Side-chain substitutions in a minibinder against a Sphingobium DUF6894 protein

The site on the DUF6894 domain-containing protein from Sphingobium sp. ba1 posed a mixed chemical problem: leucines and other nonpolar residues lay among acidic side chains, histidines and polar loops. A binder had to cover the nonpolar surface while accommodating the charges beside it. All structures and binding effects below are model predictions, and experiments might show otherwise.

Target sequence: MPRYHLNLFNSADTYDEDGRDFEDLAAAKEEAIRSSRDLMAEHVKAGEPIDLGHRIEVADDEGKVLATIDFRELITITDSKAAAA

Starting binder sequence: MEEEEEESPEEREVLRELRRRYRELKRRIRRLEEESGEVPVVLRLYAKQIEQQLEKPPLTEEEVEELQRTIEHAERLLKMLERRAERRRRRR

Structure prediction before any mutation:
Amino acid sequence: MPRYHLNLFNSADTYDEDGRDFEDLAAAKEEAIRSSRDLMAEHVKAGEPIDLGHRIEVADDEGKVLATIDFRELITITDSKAAAA
Amino acid sequence: MEEEEEESPEEREVLRELRRRYRELKRRIRRLEEESGEVPVVLRLYAKQIEQQLEKPPLTEEEVEELQRTIEHAERLLKMLERRAERRRRRR
């Protein structure tokens, strides 16, 4: 199973030095997306702000970034009143 | 003269509490991993970030607030995962 490093970027840079084995890149991306959405859902349930400035980069053992998961792209928020303005 | 730069007892207390929360968080993550086989990547990353910040003081008030928020985020996600795992055991 290939190894990917899921690195977190927010106010700090956090590198997953050991990495994790995934079936493929799509599986690594799916895990990052699901984890991030779960976190954001807990914020909503608590009535607390969601920080959309976070992102996760999926990199290989050579440090090449293969995918980027931006938190702002993982949710969609609409406002019917803002659409009328 | 030179004693004005000593850490206040309140600053020591805050750092001690943050380290205690981190140790508990790490223990709970390890237990979840042993019981479930996998831990969500975001949770692992938040734990790593907290560790890195705690290893390199000094912590400004802004950094302490940010660290507290990161710990809270990780704790909430972990609680959800623990409840999910508990429900799976109870379905039997």

The 92-residue binder met the target mainly through its second and third helices. Each variant was made from, and compared with, the best design so far, termed the baseline. Substitutions always refer to the binder.

1. Val39Ser/Arg76Tyr left predicted binding about the same. Binder Ser39, in a loop, hydrogen-bonded to target Arg20, as the valine backbone had. In helix 3, tyrosine gave up arginine's salt bridge to target Glu48 and only grazed target Glu42. Neither substitution was kept.

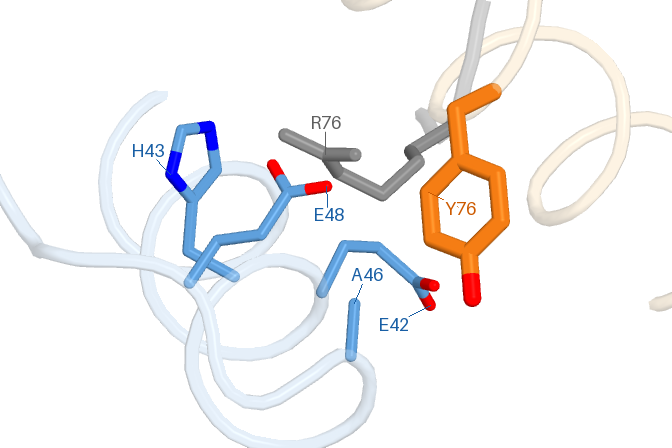
Arg76Tyr near target Glu42, His43, Ala46 and Glu48, with the old side chain gray, the new one orange and target residues blue. Here and below, any dashes link polar atoms that lie close in one sampled model; only those that persist from model to model count as bonds in the text.

2. Pro40Gln/Leu45Glu produced a predicted loss and was discarded. Binder Leu45, in helix 2, had packed against target Leu6, Asn7, Leu8, Asp16 and Ile56, whereas the loop proline made little contact. The variant could not be placed reliably. A carboxylate probably suited this largely nonpolar patch poorly, although removing the proline may have contributed.

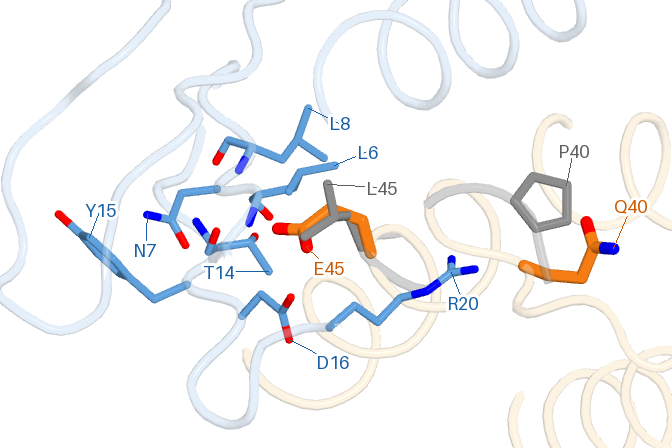
Pro40Gln/Leu45Glu laid onto the earlier design's pose, near target Leu6, Asn7, Leu8, Thr14, Tyr15, Asp16 and Arg20.

3. Glu72Gln/Arg76Gln gave no clear predicted change and was not retained. Both helix 3 glutamines hydrogen-bonded to target Glu48, replacing a like-charge approach at position 72 and a salt bridge at 76. Gln76 also bonded to target His43, while binder His73 ceased to. These exchanges may have offset one another.

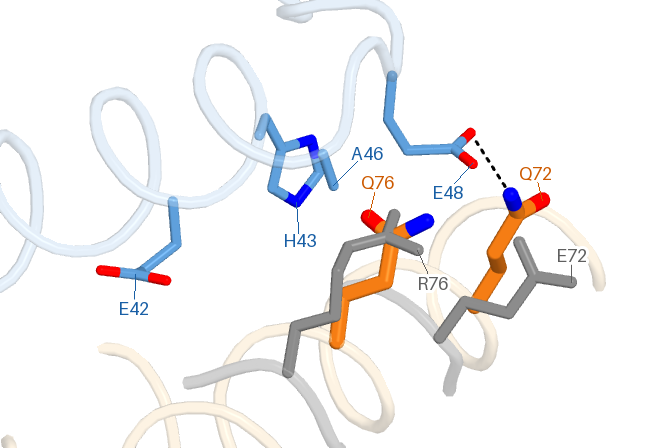
Glu72Gln/Arg76Gln beside target Glu42, His43, Ala46 and Glu48.

4. Arg76Tyr alone yielded neither a predicted gain nor a loss, so the baseline stood. The ring rested on target Ala46, replacing arginine's contacts with target Glu42 and Glu48. The salt bridge therefore appeared replaceable.

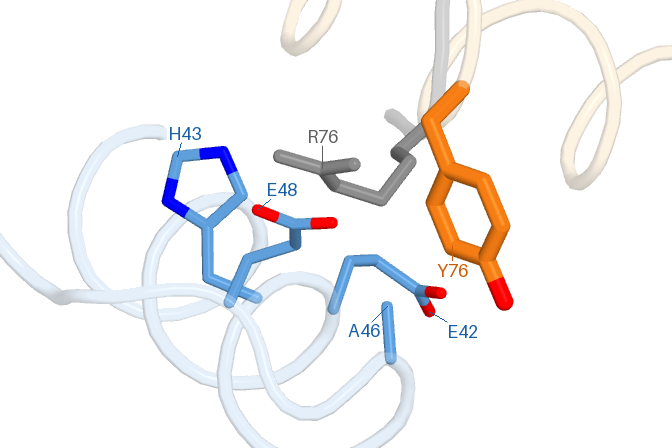
Arg76Tyr with target Glu42, His43, Ala46 and Glu48.

5. With Arg44Glu, predicted binding was essentially unchanged. This helix 2 arginine had paired with target Asp16 while lying close to the like-charged target Arg20. Glutamate paired with Arg20 instead, so either charge found a partner. Arginine was retained.

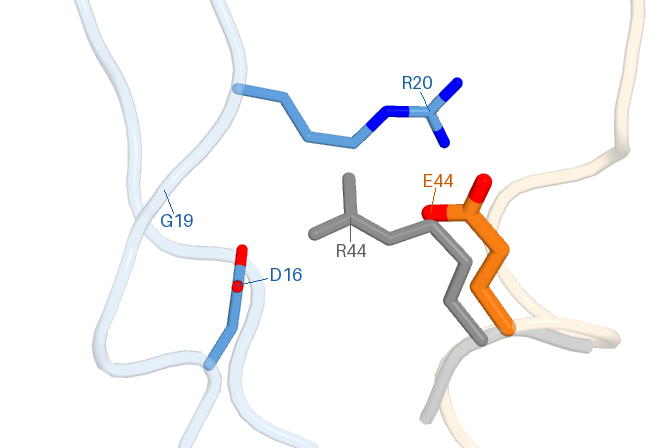
Arg44Glu near target Asp16, Gly19 and Arg20.

6. Ser36Met/Lys48Ile brought a predicted gain and became the baseline. In helix 2, isoleucine kept lysine's packing on target Thr14 and added target Asp16, while binder Pro40 settled against target Ser35. Position 36, in helix 1, made no steady target contact before or after. A branched nonpolar side chain plausibly covered the target loop better, but the substitutions were not tested separately.

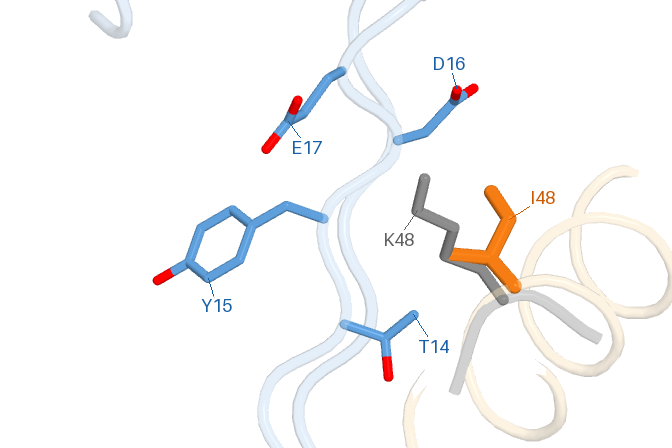
Lys48Ile beside target Thr14, Tyr15, Asp16 and Glu17.

7. Pro40Ser/Tyr46Asp caused a large predicted loss and was dropped. Binder Pro40 had lain against target Ser35, and Tyr46, in helix 2, against target Leu8 and Leu39. No dependable pose emerged for the variant. Placing a short, charged side chain against leucines was a likely cause, though the proline was also missing.

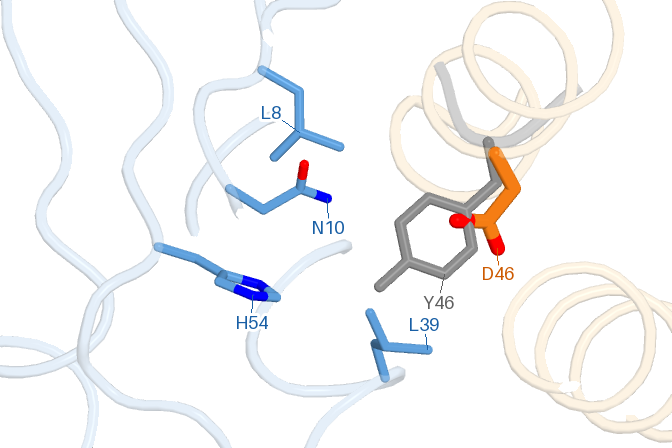
Tyr46Asp superimposed on the earlier design's pose, with target Leu8, Asn10, Leu39 and His54.

8. Val42Ile/Arg76Leu resulted in a predicted gain, and both were carried forward. In helix 2, the larger isoleucine reached target Leu8 in place of Ser36, keeping contact with target Ser35 and Leu39. Leu76 abandoned the salt bridge to target Glu48 and packed on target Glu42, His43 and Ala46. Binder Tyr46 also regained a hydrogen bond to target His54. Closer nonpolar packing at either position could have explained the result.

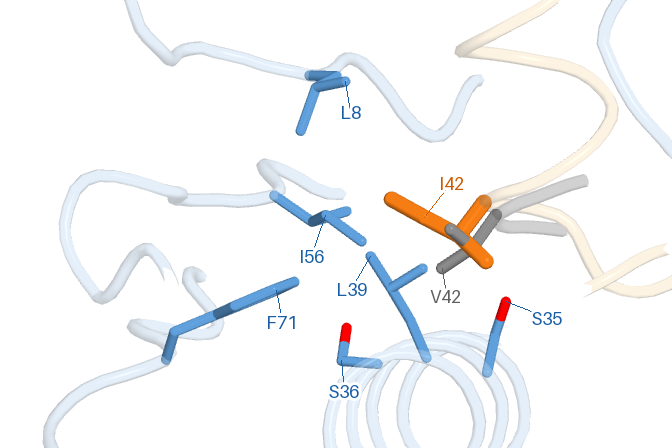
Val42Ile among target Leu8, Ser35, Ser36, Leu39, Ile56 and Phe71.

9. For Leu45Tyr/Gln52Glu, the predicted loss was large, and the baseline remained. Binder Leu45 had packed on target Leu6, Asn7 and Leu8, while Gln52, further along helix 2, only brushed target Asp13 and Thr14. The variant's pose was uncertain. Tyrosine may have been too bulky for the leucine's place, and glutamate may have been repelled by Asp13.

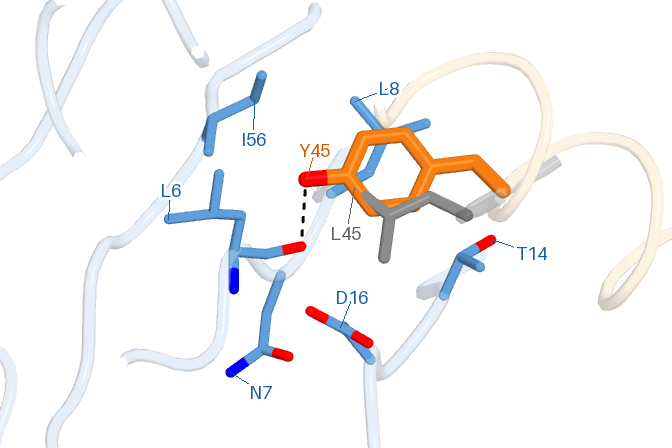
Leu45Tyr near target Leu6, Asn7, Leu8, Thr14, Asp16 and Ile56.

10. Val41Pro/Ile42Val made little predicted difference and was set aside. Proline, which lacks an amide hydrogen, lost binder Val41's backbone hydrogen bonds to target Glu31 and Ser35, but packed on target Leu6, Glu31 and Ala32. Val42 lost target Leu8 and Leu39. New contacts, including binder Leu45 against target Ile56, may have compensated.

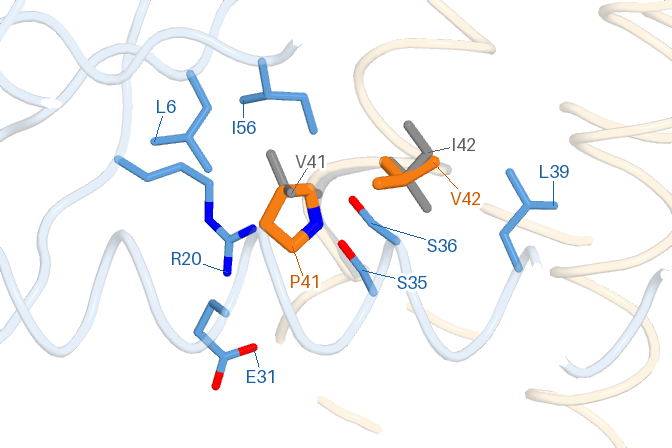
Val41Pro/Ile42Val with target Leu6, Arg20, Glu31, Ser35, Ser36, Leu39 and Ile56.

11. Ile42Val/Gln53Ile led to a predicted loss and was not adopted. Valine again fell short of target Leu8 and Leu39, and position 53, in helix 2, lost its faint contact with target Ala12. Binder Arg44 also lost a hydrogen bond to the target Gly19 backbone. Because valine was tolerated in variant 10, it could not be held solely responsible.

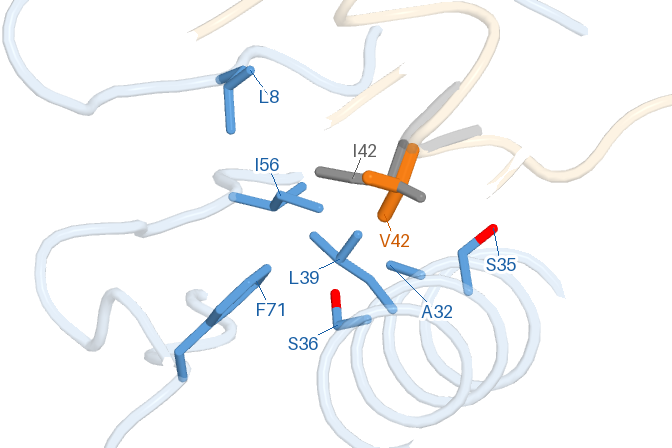
Ile42Val near target Leu8, Ala32, Ser35, Ser36, Leu39, Ile56 and Phe71.

12. Met80Leu registered a predicted loss, so methionine stayed in the baseline. Both side chains packed from helix 3 against target Asp38 and Glu42, and the contacts did not explain the difference.

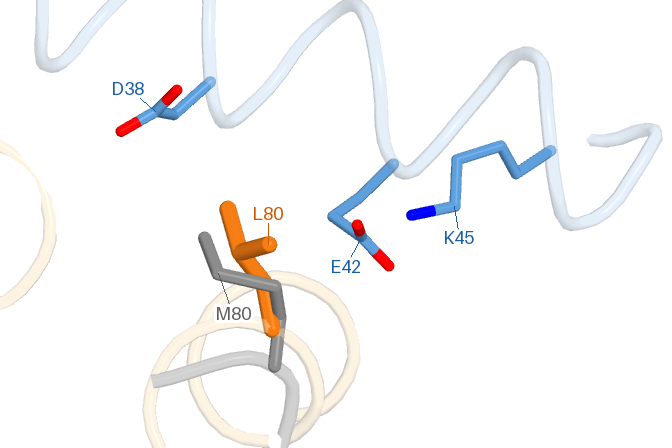
Met80Leu beside target Asp38, Glu42 and Lys45.

13. Glu72Lys/His73Thr gave a predicted gain and formed the next baseline. Binder Glu72 had lacked a steady partner, whereas lysine packed on target Glu48 and formed a salt bridge with it. Threonine kept histidine's packing on target His43, hydrogen-bonded to it and reached target Leu39. Complementary charge and a compact polar side chain may both have helped, despite some contacts lost around the start of helix 2.

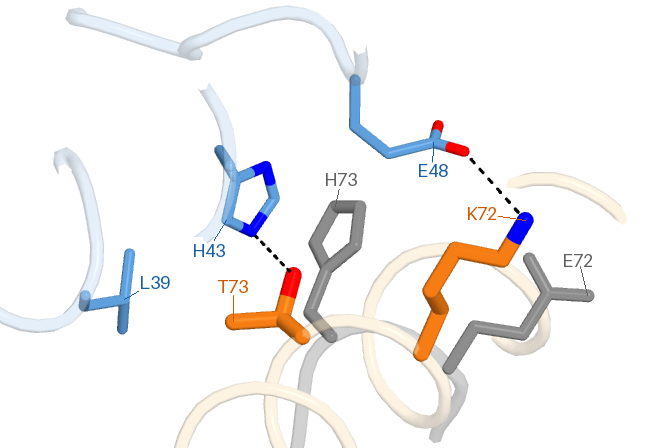
Glu72Lys/His73Thr facing target Leu39, His43 and Glu48.

14. Met80Leu, made on this baseline, produced a predicted gain and was kept. Leucine again shared methionine's partners, target Asp38 and Glu42. Elsewhere, binder Pro40 regained target Ser35, and binder Ile42 exchanged that contact for target Phe71. The contrast with variant 12 suggested that Lys72 and Thr73 had altered how the binder sat, and with it the preference at position 80.

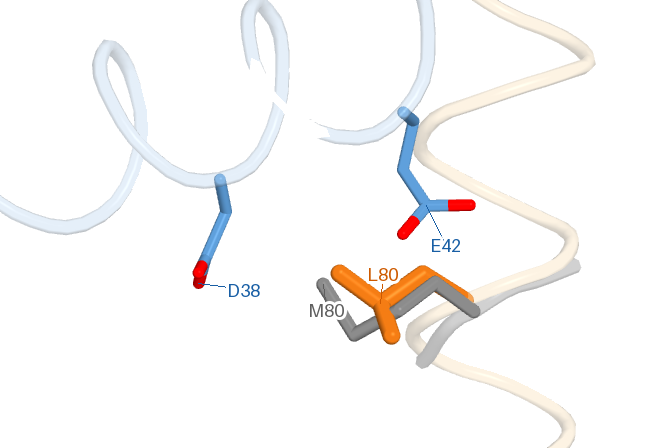
Met80Leu against target Asp38 and Glu42.

15. Tyr22Phe/Arg87Glu had no appreciable predicted effect and was not kept. Neither position, in helices 1 and 3 respectively, touched the target steadily before or after substitution.

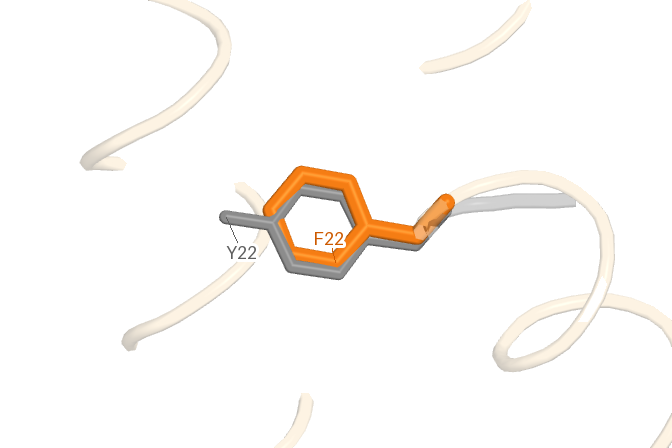
Tyr22Phe, with no target residue close enough to be drawn.

16. Under Glu5Arg/Glu38Gln, predicted binding held about level, and the baseline was unchanged. Binder loop position 5 had no steady target contact in either form. In another loop, Gln38 preserved glutamate's packing on target Arg20 without the salt bridge, which apparently contributed little.

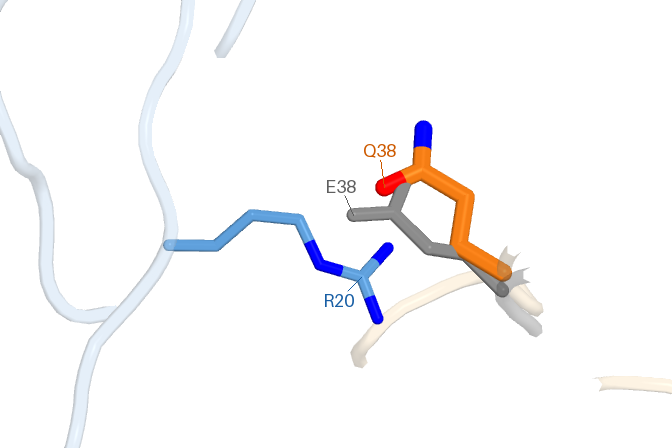
Glu38Gln next to target Arg20.

Variant 14 was the best design overall, with a confidently modelled interface and a large predicted gain over the start. It carried Ser36Met/Val42Ile/Lys48Ile/Glu72Lys/His73Thr/Arg76Leu/Met80Leu.

Final binder sequence: MEEEEEESPEEREVLRELRRRYRELKRRIRRLEEEMGEVPVILRLYAIQIEQQLEKPPLTEEEVEELQRTIKTAELLLKLLERRAERRRRRR

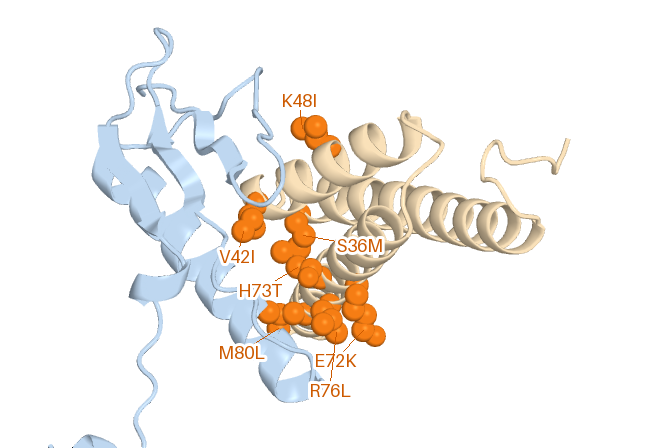
The final complex, with the target pale blue, the binder pale orange and side chains differing from the start as orange spheres.

The predictions favored a nonpolar face on binder helix 2. Val41 and Leu45 covered target Leu6, Ile42 reached target Ile56 and Phe71, and Ile48 rested on target Thr14. Binder Tyr46 combined a ring for target Leu8 and Leu39 with a hydroxyl suited to target His54. Polar support came from binder Gln49 and Glu66, which hydrogen-bonded to target Asn10 and Ser11 but were never varied.

Along helix 3, the favored arrangement placed lysine at 72 near acidic target Glu48, a small hydrogen-bonding threonine at 73 against target His43, and leucines at 76, 77 and 80 along the target helix spanning Asp38 to Ala46. Leucine at 80 was preferred only once Lys72 and Thr73 were present. Individual salt bridges at binder positions 38, 44 and 76 appeared negotiable. The changes to avoid were acidic residues at 45 or 46 and tyrosine at 45, each of which, alongside a second substitution, accompanied a predicted loss and an unreliable pose.